Designing a minibinder against an Rha family phage regulatory protein

The binder covers a surface of helices, strands and loops on an Rha family phage regulatory protein from Bacillota, where exposed isoleucine and leucine side chains lie among polar and charged ones. All structures and binding effects described here are predicted, not measured.

Target sequence: MTKLKEERTARVQAERTNAILMHVNKTYTATEIAKELGFKSAIALNNDLGSRKIQFRQNDTWLLYSRYADCGYVEIKQEVLDNGKVIYHRRFTQLGREWLVKIYNKEQLKASVN

Starting binder: SERLERQLRAVRSILRKRGRPRLIEDALAYLRLVARRKGGRPLTEDEFDDFYAEFQANAGPNAEPIYEELRRAFQ

Structure prediction before any mutation:
Amino acid sequence: MTKLKEERTARVQAERTNAILMHVNKTYTATEIAKELGFKSAIALNNDLGSRKIQFRQNDTWLLYSRYADCGYVEIKQEVLDNGKVIYHRRFTQLGREWLVKIYNKEQLKASVN
Amino acid sequence: SERLERQLRAVRSILRKRGRPRLIEDALAYLRLVARRKGGRPLTEDEFDDFYAEFQANAGPNAEPIYEELRRAFQ
């Protein structure tokens, strides 16, 4: 009984992991995430994430709090300008997108039950 | 294009007015790079939004007014 259910659960998780790996190169801007979640702008999304203690502001940038920072939710893309200067862009990974969707769907479900 | 140059001049003027002059050259260099990749056309609001969110946009009480003023240049 329990062994069969655990084997089915492991198979489903392995298939989900493979789908995530197939999407590993796809990243999303904060604007794309904001539109998907119904925010008017990337700034609105970032401020809401800050109010939820998911990320904090440091030196004009947003950083995930440590409990989220090593989960593969974001990556930094490098852009080299014509003058040789390097600038960095934060992008959400497919895992990061799915994580944020779950957070906001959970909040919506709780609100509708009340 | 003339509209693109107006967009870039507006970004320079607003960042200077809002006390962020050290961001101007990097912002313009990046926005010109995006525009060049698009064939030199004027930038869209979505392209500006991506820039602002990813160019280490200010978080805090002044971030939203600065964003809204800049965004109008891309409408």
């Amino acid at each position: 009984m329990t062994k069969l259910k655990e084997e089915r659960t492991a198979r489903v998780q392995a298939e989900r992991t493979n789908a995530i790996l197939m999407h590993v190169n796809k990243t999303y801007t904060a604007t794309e995430i904001a539109k998907e979640l119904g925010f008017k702008s990337a700034i609105a999304l970032n401020n809401d994430l800050g109010s939820r203690k998911i990320q904090f502001r440091q030196n004009d940038t947003w950083l995930l709090y440590s409990r989220y920072a090593d989960c593969g939710y974001v990556e930094i893309k490098q852009e080299v300008l014509d003058n040789g200067k390097v600038i960095y862009h934060r992008r959400f990974t497919q895992l990061g997108r799915e994580w944020l969707v779950k957070i906001y769907n959970k909040e919506q479900l709780k609100a509708s039950v009340n | 294009s003339e509209r693109l140059e107006r967009q870039l001049r507006a970004v320079r003027s607003i960042l200077r007015k809002r006390g962020r002059p050290r961001l101007i050259e990097d912002a313009l260099a990046y926005l010109r790079l995006v525009a060049r990749r698009k064939g030199g056309r004027p930038l869209t609001e979505d392209e500006f939004d991506d820039f602002y969110a990813e160019f280490q946009a200010n978080a805090g009480p002044n971030a939203e007014p600065i964003y809204e003023e800049l965004r109008r240049a891309f409408q």

The binder's second helix lies over target Leu81 and Ile87, flanked by salt bridges, while its third helix meets target Thr31, Ile43 and His89. The following loop reaches target Arg57 and Trp62. Each design is made from, and compared with, the best so far, called the reference.

With isoleucine in place of Leu33, leucine in place of Ala59 and methionine in place of Tyr67, predicted affinity is lower. In the reference, Leu33 in the second helix grazes target Glu79 and Leu81, loop residue Ala59 rests on Arg57 and Trp62, and Tyr67 in the fourth helix covers Ser41 and Ile43. The variant cannot be placed reliably, so the cause stays open.

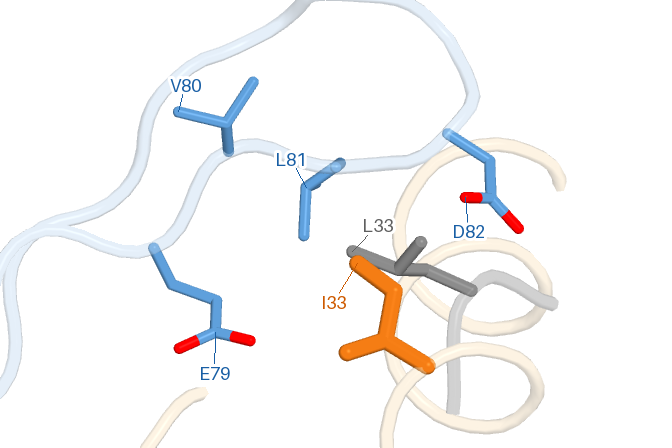
Isoleucine in place of Leu33 near target Glu79 and Leu81, with the old side chain gray, the new one orange and target residues blue. These views use one predicted model apiece and draw its polar contacts as dashes; a bond that most other predictions lack is treated as absent in the text.

Lysine in place of both Tyr30 and Ala53 is disfavored by the calculation. No dependable pose emerges, but the reference sets Tyr30 against target Ile87 and His89, and Ala53 close to target Ala30 and Ala42. Long, charged side chains may suit these largely nonpolar spots poorly.

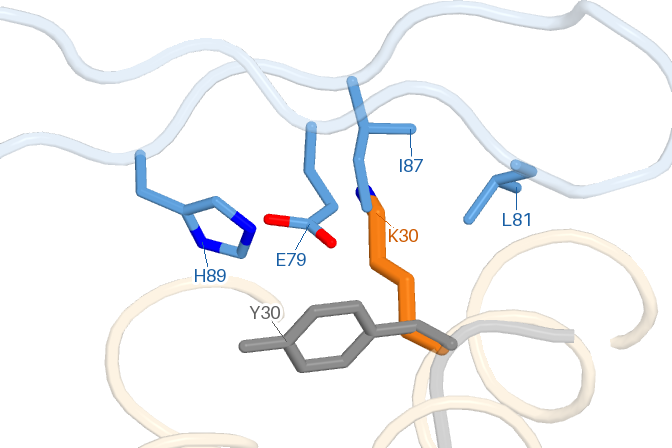
Lysine in place of Tyr30, overlaid on the earlier pose near target Ile87 and His89.

Alanine in place of Gly60 and tyrosine in place of Arg71 make a poorer predicted binder. The original residues, in the loop and fourth helix, only brush target Arg57 and Lys40 respectively. The new pose is uncertain, and the contacts do not explain the decline.

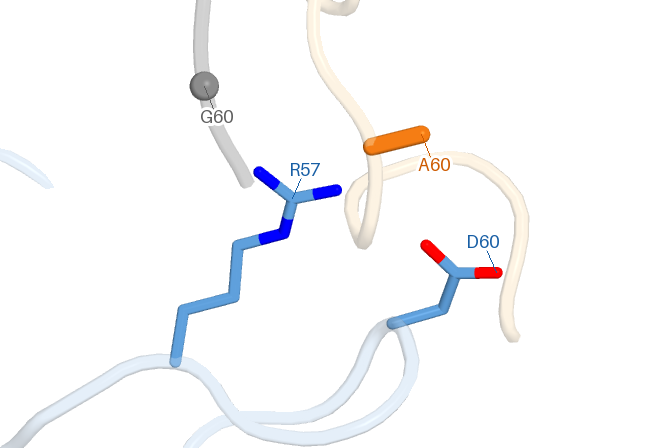
Alanine in place of Gly60, overlaid on the earlier pose near target Arg57 and Asp60.

A design with asparagine in place of Asp46 and leucine in place of Glu54 is more likely to bind, by the model. Both sit in the third helix. Position 46 trades a salt bridge with target Lys35 for contact with Thr31. Leu54 keeps the contact with target His89 and adds Ile87, plausibly a better match for leucine than for a carboxylate. Neither change is tested alone, and both enter the reference.

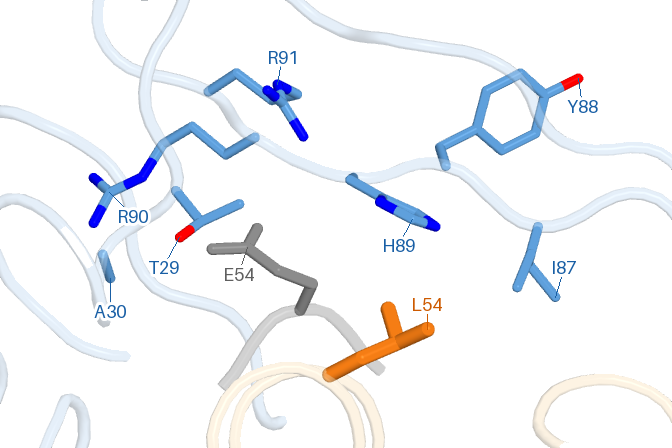
Leucine in place of Glu54, beside target Ile87, Tyr88 and His89.

With phenylalanine in place of Leu54, glutamine in place of Ala57 and leucine in place of Tyr67, predicted affinity is much lower. The complex has no trustworthy arrangement. Ala57 has no stable partner to lose, but a ring at 54 might crowd target Ile87 and His89, and leucine might not reproduce the tyrosine's fit on Ser41 and Ile43.

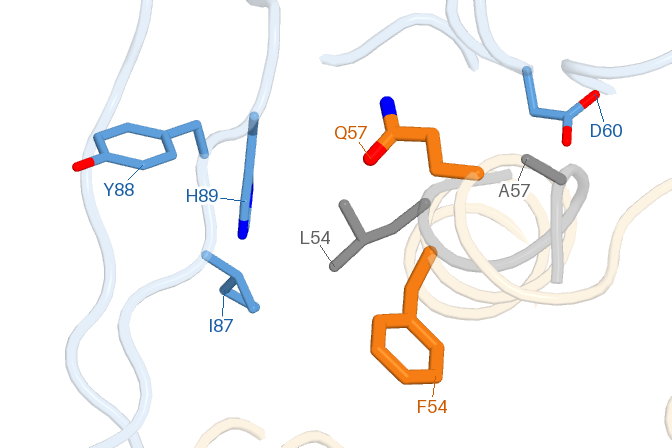
Glutamine in place of Ala57 and phenylalanine in place of Leu54, overlaid on the earlier pose near target Asp60, Ile87 and His89.

Proline in place of Glu25, with valine in place of Ala57, is strongly disfavored by the calculation. Glu25 only skims target Asn83, Ala57 makes no lasting contact, and the variant's placement is unresolved. Proline lacks a backbone amide hydrogen and may disrupt the second helix.

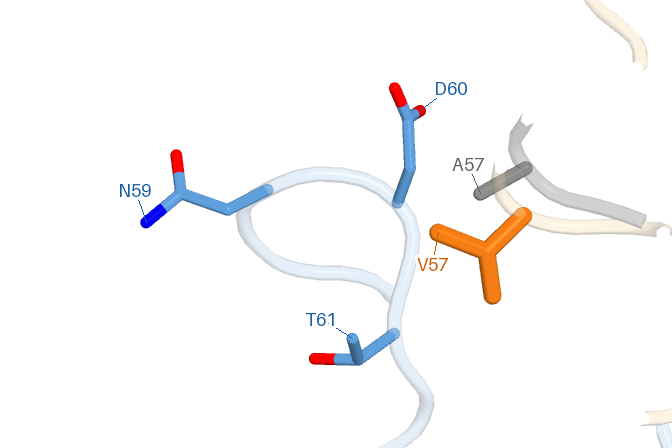
Valine in place of Ala57, overlaid on the earlier pose near target Asp60 and Thr61.

Glutamine in place of Arg37, phenylalanine in place of Gln56 and valine in place of Ala57 give a far better predicted binder. Unlike the alanine, Val57 nestles against target Arg57, Asp60, Thr61 and Trp62, with a backbone hydrogen bond to Arg57. Its neighbors Asn58 and Ala59 gain hydrogen bonds to target Asp60 and Asn47. Phe56 only grazes target Ile43, and position 37 gives up its salt bridge to Glu79. A better-seated loop seems the likeliest explanation, which also casts suspicion on the proline in the preceding design. All three changes are carried forward.

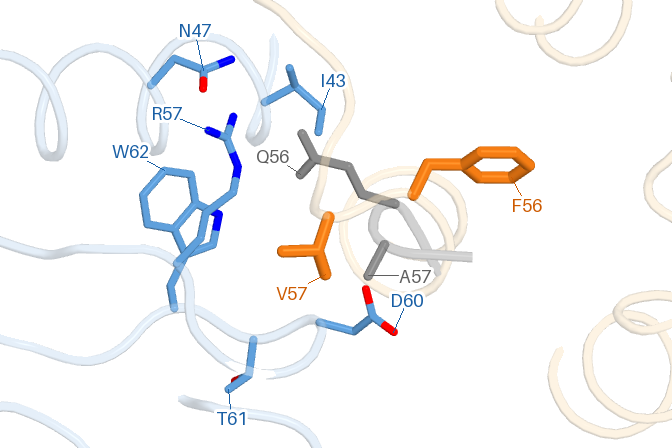
Valine in place of Ala57 and phenylalanine in place of Gln56, with target Ile43, Arg57, Asp60 and Trp62.

Histidine in place of Ala29 and tryptophan in place of Gly60 lower the predicted affinity. His29 keeps target Leu81 and adds Asn83, while Trp60 settles on target Ile43. Binder Ala59, however, loses its backbone hydrogen bonds to target Asn47 and Arg57. The added bulk may shift the loop.

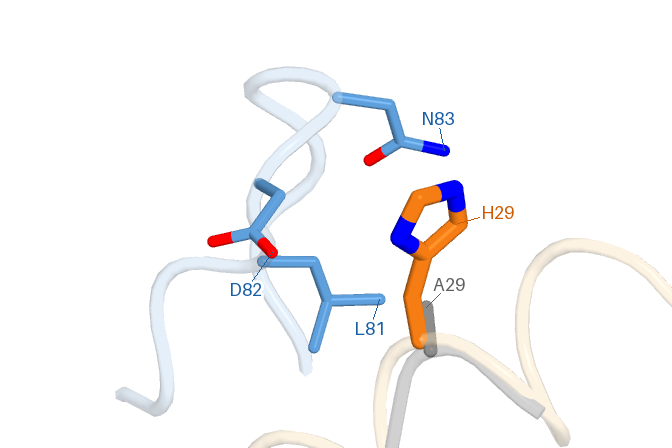
Histidine in place of Ala29, near target Leu81, Asp82 and Asn83.

With phenylalanine in place of Tyr52 and histidine in place of Phe55, the design is less likely to bind, by the model. Position 52 still meets target Ile43, but neither His55 nor Leu54 holds on to target Ile87, and the Ala59 bonds disappear. The more polar ring at 55 probably weakens this hydrophobic cluster.

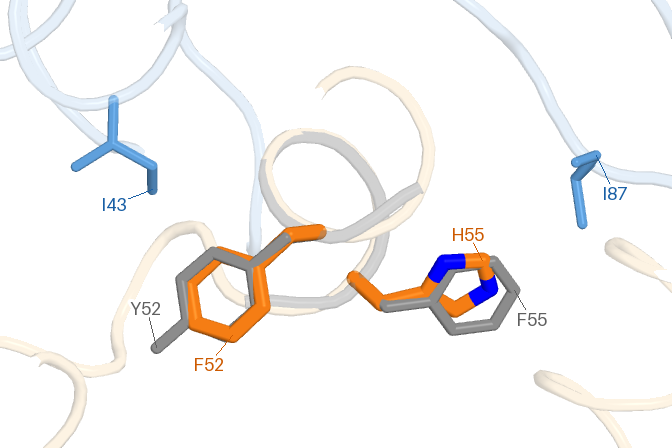
Phenylalanine in place of Tyr52 and histidine in place of Phe55, with target Ile43 and Ile87.

Lysine in place of Arg36, histidine in place of Tyr52 and glutamine in place of Asn58 are together disfavored by the calculation. Lysine keeps the charge but not the salt bridge to target Asp82, perhaps for lack of reach. His52 stays on target Ile43, while position 58 loses its hydrogen bond to Asp60 and the Ala59 bonds also go.

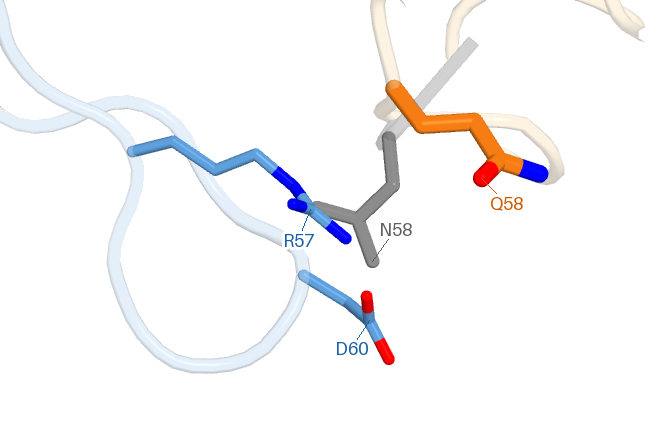
Glutamine in place of Asn58, near target Arg57 and Asp60.

Restoring aspartate in place of Asn46 and alanine in place of Val57 yields a poorer predicted binder. The salt bridge to target Lys35 returns. Ala57 keeps the backbone bond to target Arg57 but loses the valine's snug fit, and the Ala59 bonds lapse. This suggests that filling the site beside target Trp62 matters more than the salt bridge.

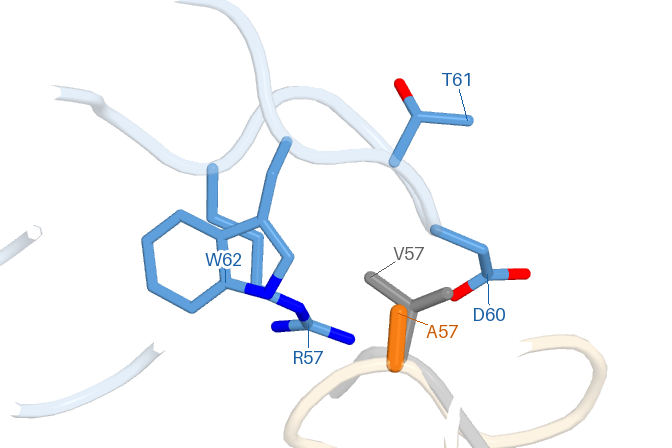
Alanine in place of Val57, with target Arg57, Asp60, Thr61 and Trp62.

With glutamine in place of Asp49, tyrosine in place of Ala59 and phenylalanine in place of Pro61, predicted affinity falls sharply. In the reference, Asp49 hydrogen-bonds to target Thr31 and the backbone of Ala42, a role suited to a short carboxylate. Losing it, or crowding the loop with rings, could be responsible, though there is no reliable pose to check.

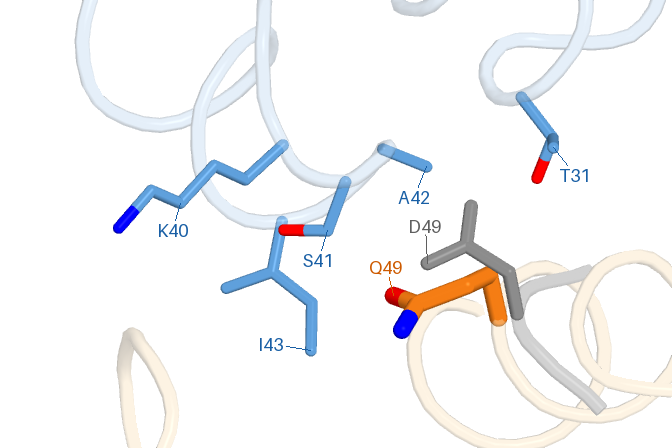
Glutamine in place of Asp49, near target Thr31, Ser41 and Ala42.

Glutamate in place of Asp26, isoleucine in place of Leu33 and methionine in place of Tyr52 make binding much less likely, by the model. Glu26 retains the salt bridge to target Lys85 but not the hydrogen bond to Asn83. Position 33 shifts from target Glu79 to Leu81, and Met52 remains on Ile43. The Ala59 bonds vanish, as does that of binder Asp50 to target His89. These losses do not readily explain so large a drop.

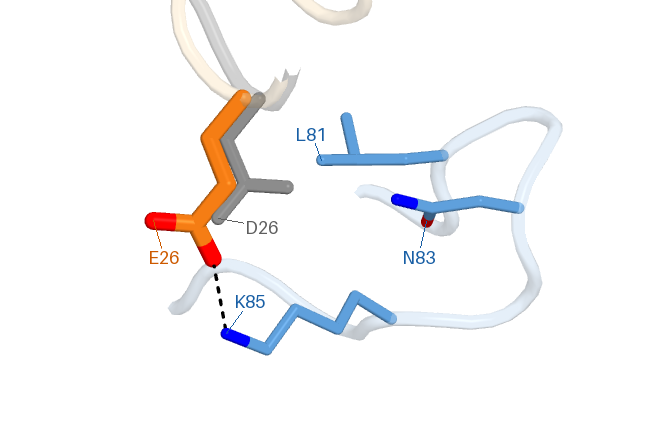
Glutamate in place of Asp26, near target Asn83 and Lys85.

Tryptophan in place of Asp26 and histidine in place of Gly60 give lower predicted affinity. Trp26 lies against target Leu81 and Lys85 but forfeits the aspartate's salt bridge and hydrogen bond, for which extra surface may be a poor substitute. His60 finds no consistent partner, and the Ala59 bonds are absent.

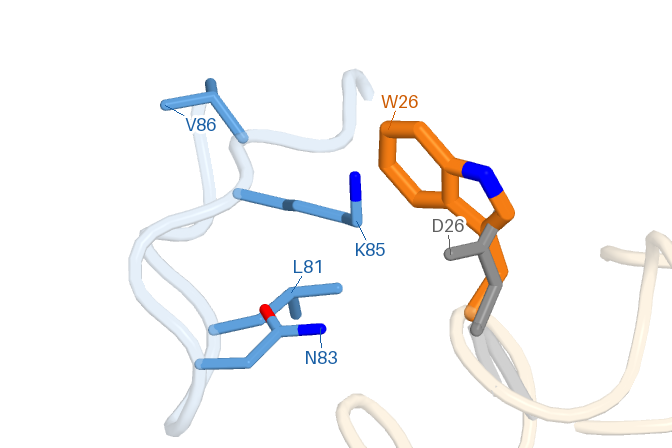
Tryptophan in place of Asp26, near target Leu81, Asn83 and Lys85.

Phenylalanine in place of Tyr52, isoleucine in place of Leu54 and glutamine in place of Asn58 leave predicted affinity about the same, and the reference stands. Phe52 keeps target Ile43, Ile54 keeps His89 but not Ile87, and Gln58 touches Asp60 without a hydrogen bond. The Ala59 bonds and the bond from Asp50 to target His89 are lost here too, so their loss alone is unlikely to explain other declines.

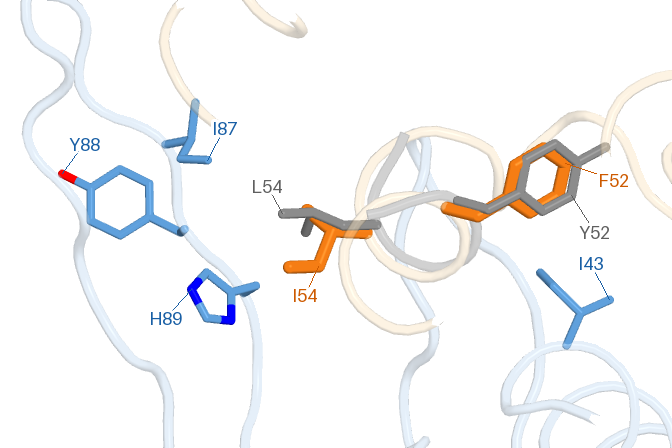
Isoleucine in place of Leu54 and phenylalanine in place of Tyr52, with target Ile43, Ile87 and His89.

Alanine in place of Asp49, proline in place of Asp50 and methionine in place of Phe55 produce a far poorer predicted binder. In the reference, both aspartates bond to target Thr31 and Phe55 covers Ile87. No credible pose remains; lost polar anchors and a proline within the third helix are both plausible causes.

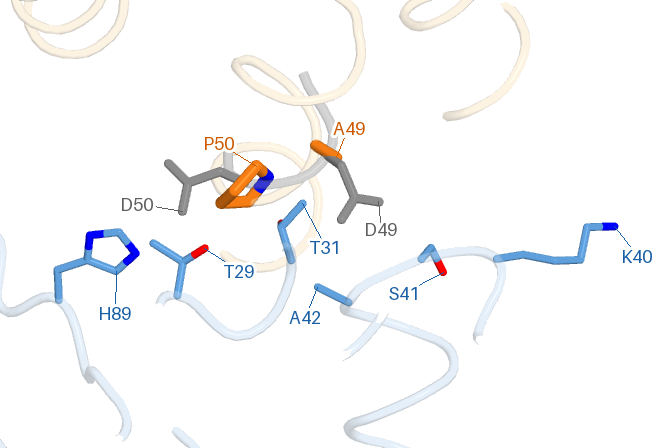
Alanine in place of Asp49 and proline in place of Asp50, overlaid on the earlier pose near target Thr31, Ala42 and His89.

A design with glutamine in place of Asp26, phenylalanine in place of Leu33 and serine in place of Gly60 is disfavored by the calculation. Gln26 touches target Ile87 instead of Asn83 and Lys85, while Phe33 adds Leu81 to its contact with Glu79. Ser60 has no regular partner, and the Ala59 bonds go. The lost charge pairing at 26 may again contribute.

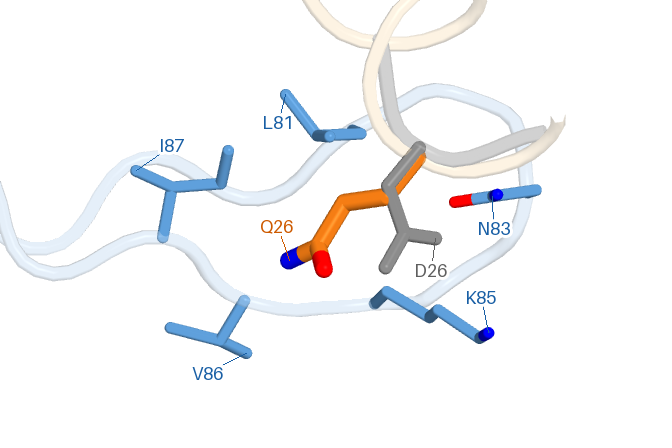
Glutamine in place of Asp26, near target Asn83, Lys85 and Ile87.

The best design overall carries Gln37, Asn46, Leu54, Phe56 and Val57. It is a far better predicted binder than the start, with a confidently modelled interface.

Final binder: SERLERQLRAVRSILRKRGRPRLIEDALAYLRLVARQKGGRPLTENEFDDFYALFFVNAGPNAEPIYEELRRAFQ

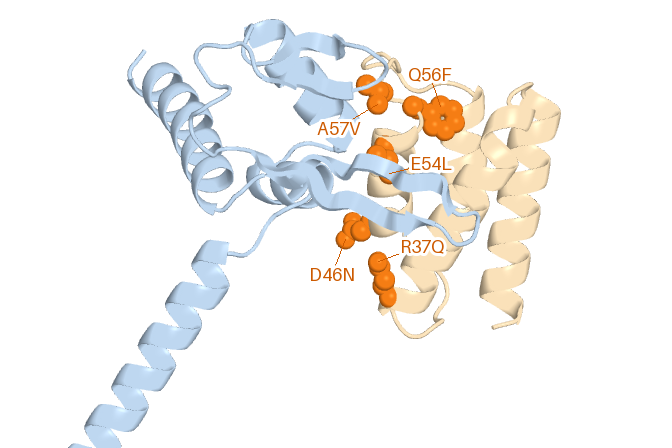
The final complex, with the target pale blue, the binder pale orange and side chains that differ from the start as orange spheres.

Against this target, the predictions favor nonpolar cover for its Leu81, Ile87 and His89, supplied by binder Ala29, Tyr30, Leu54 and Phe55, and a ring such as tyrosine or phenylalanine at 52 over target Ile43. In the loop, they favor a compact, branched valine at 57 against target Arg57 and Trp62. The preferred polar anchors are binder Asp49 and Asp50 at target Thr31, Asp26 at target Asn83 and Lys85, and Arg36 at target Asp82. Because the changes come in groups, these individual roles are inferences. On that basis, the predictions argue against proline within the helices, charged or more polar side chains on the hydrophobic patch, bulky residues at 59, and replacing Gly60 or the anchoring aspartates.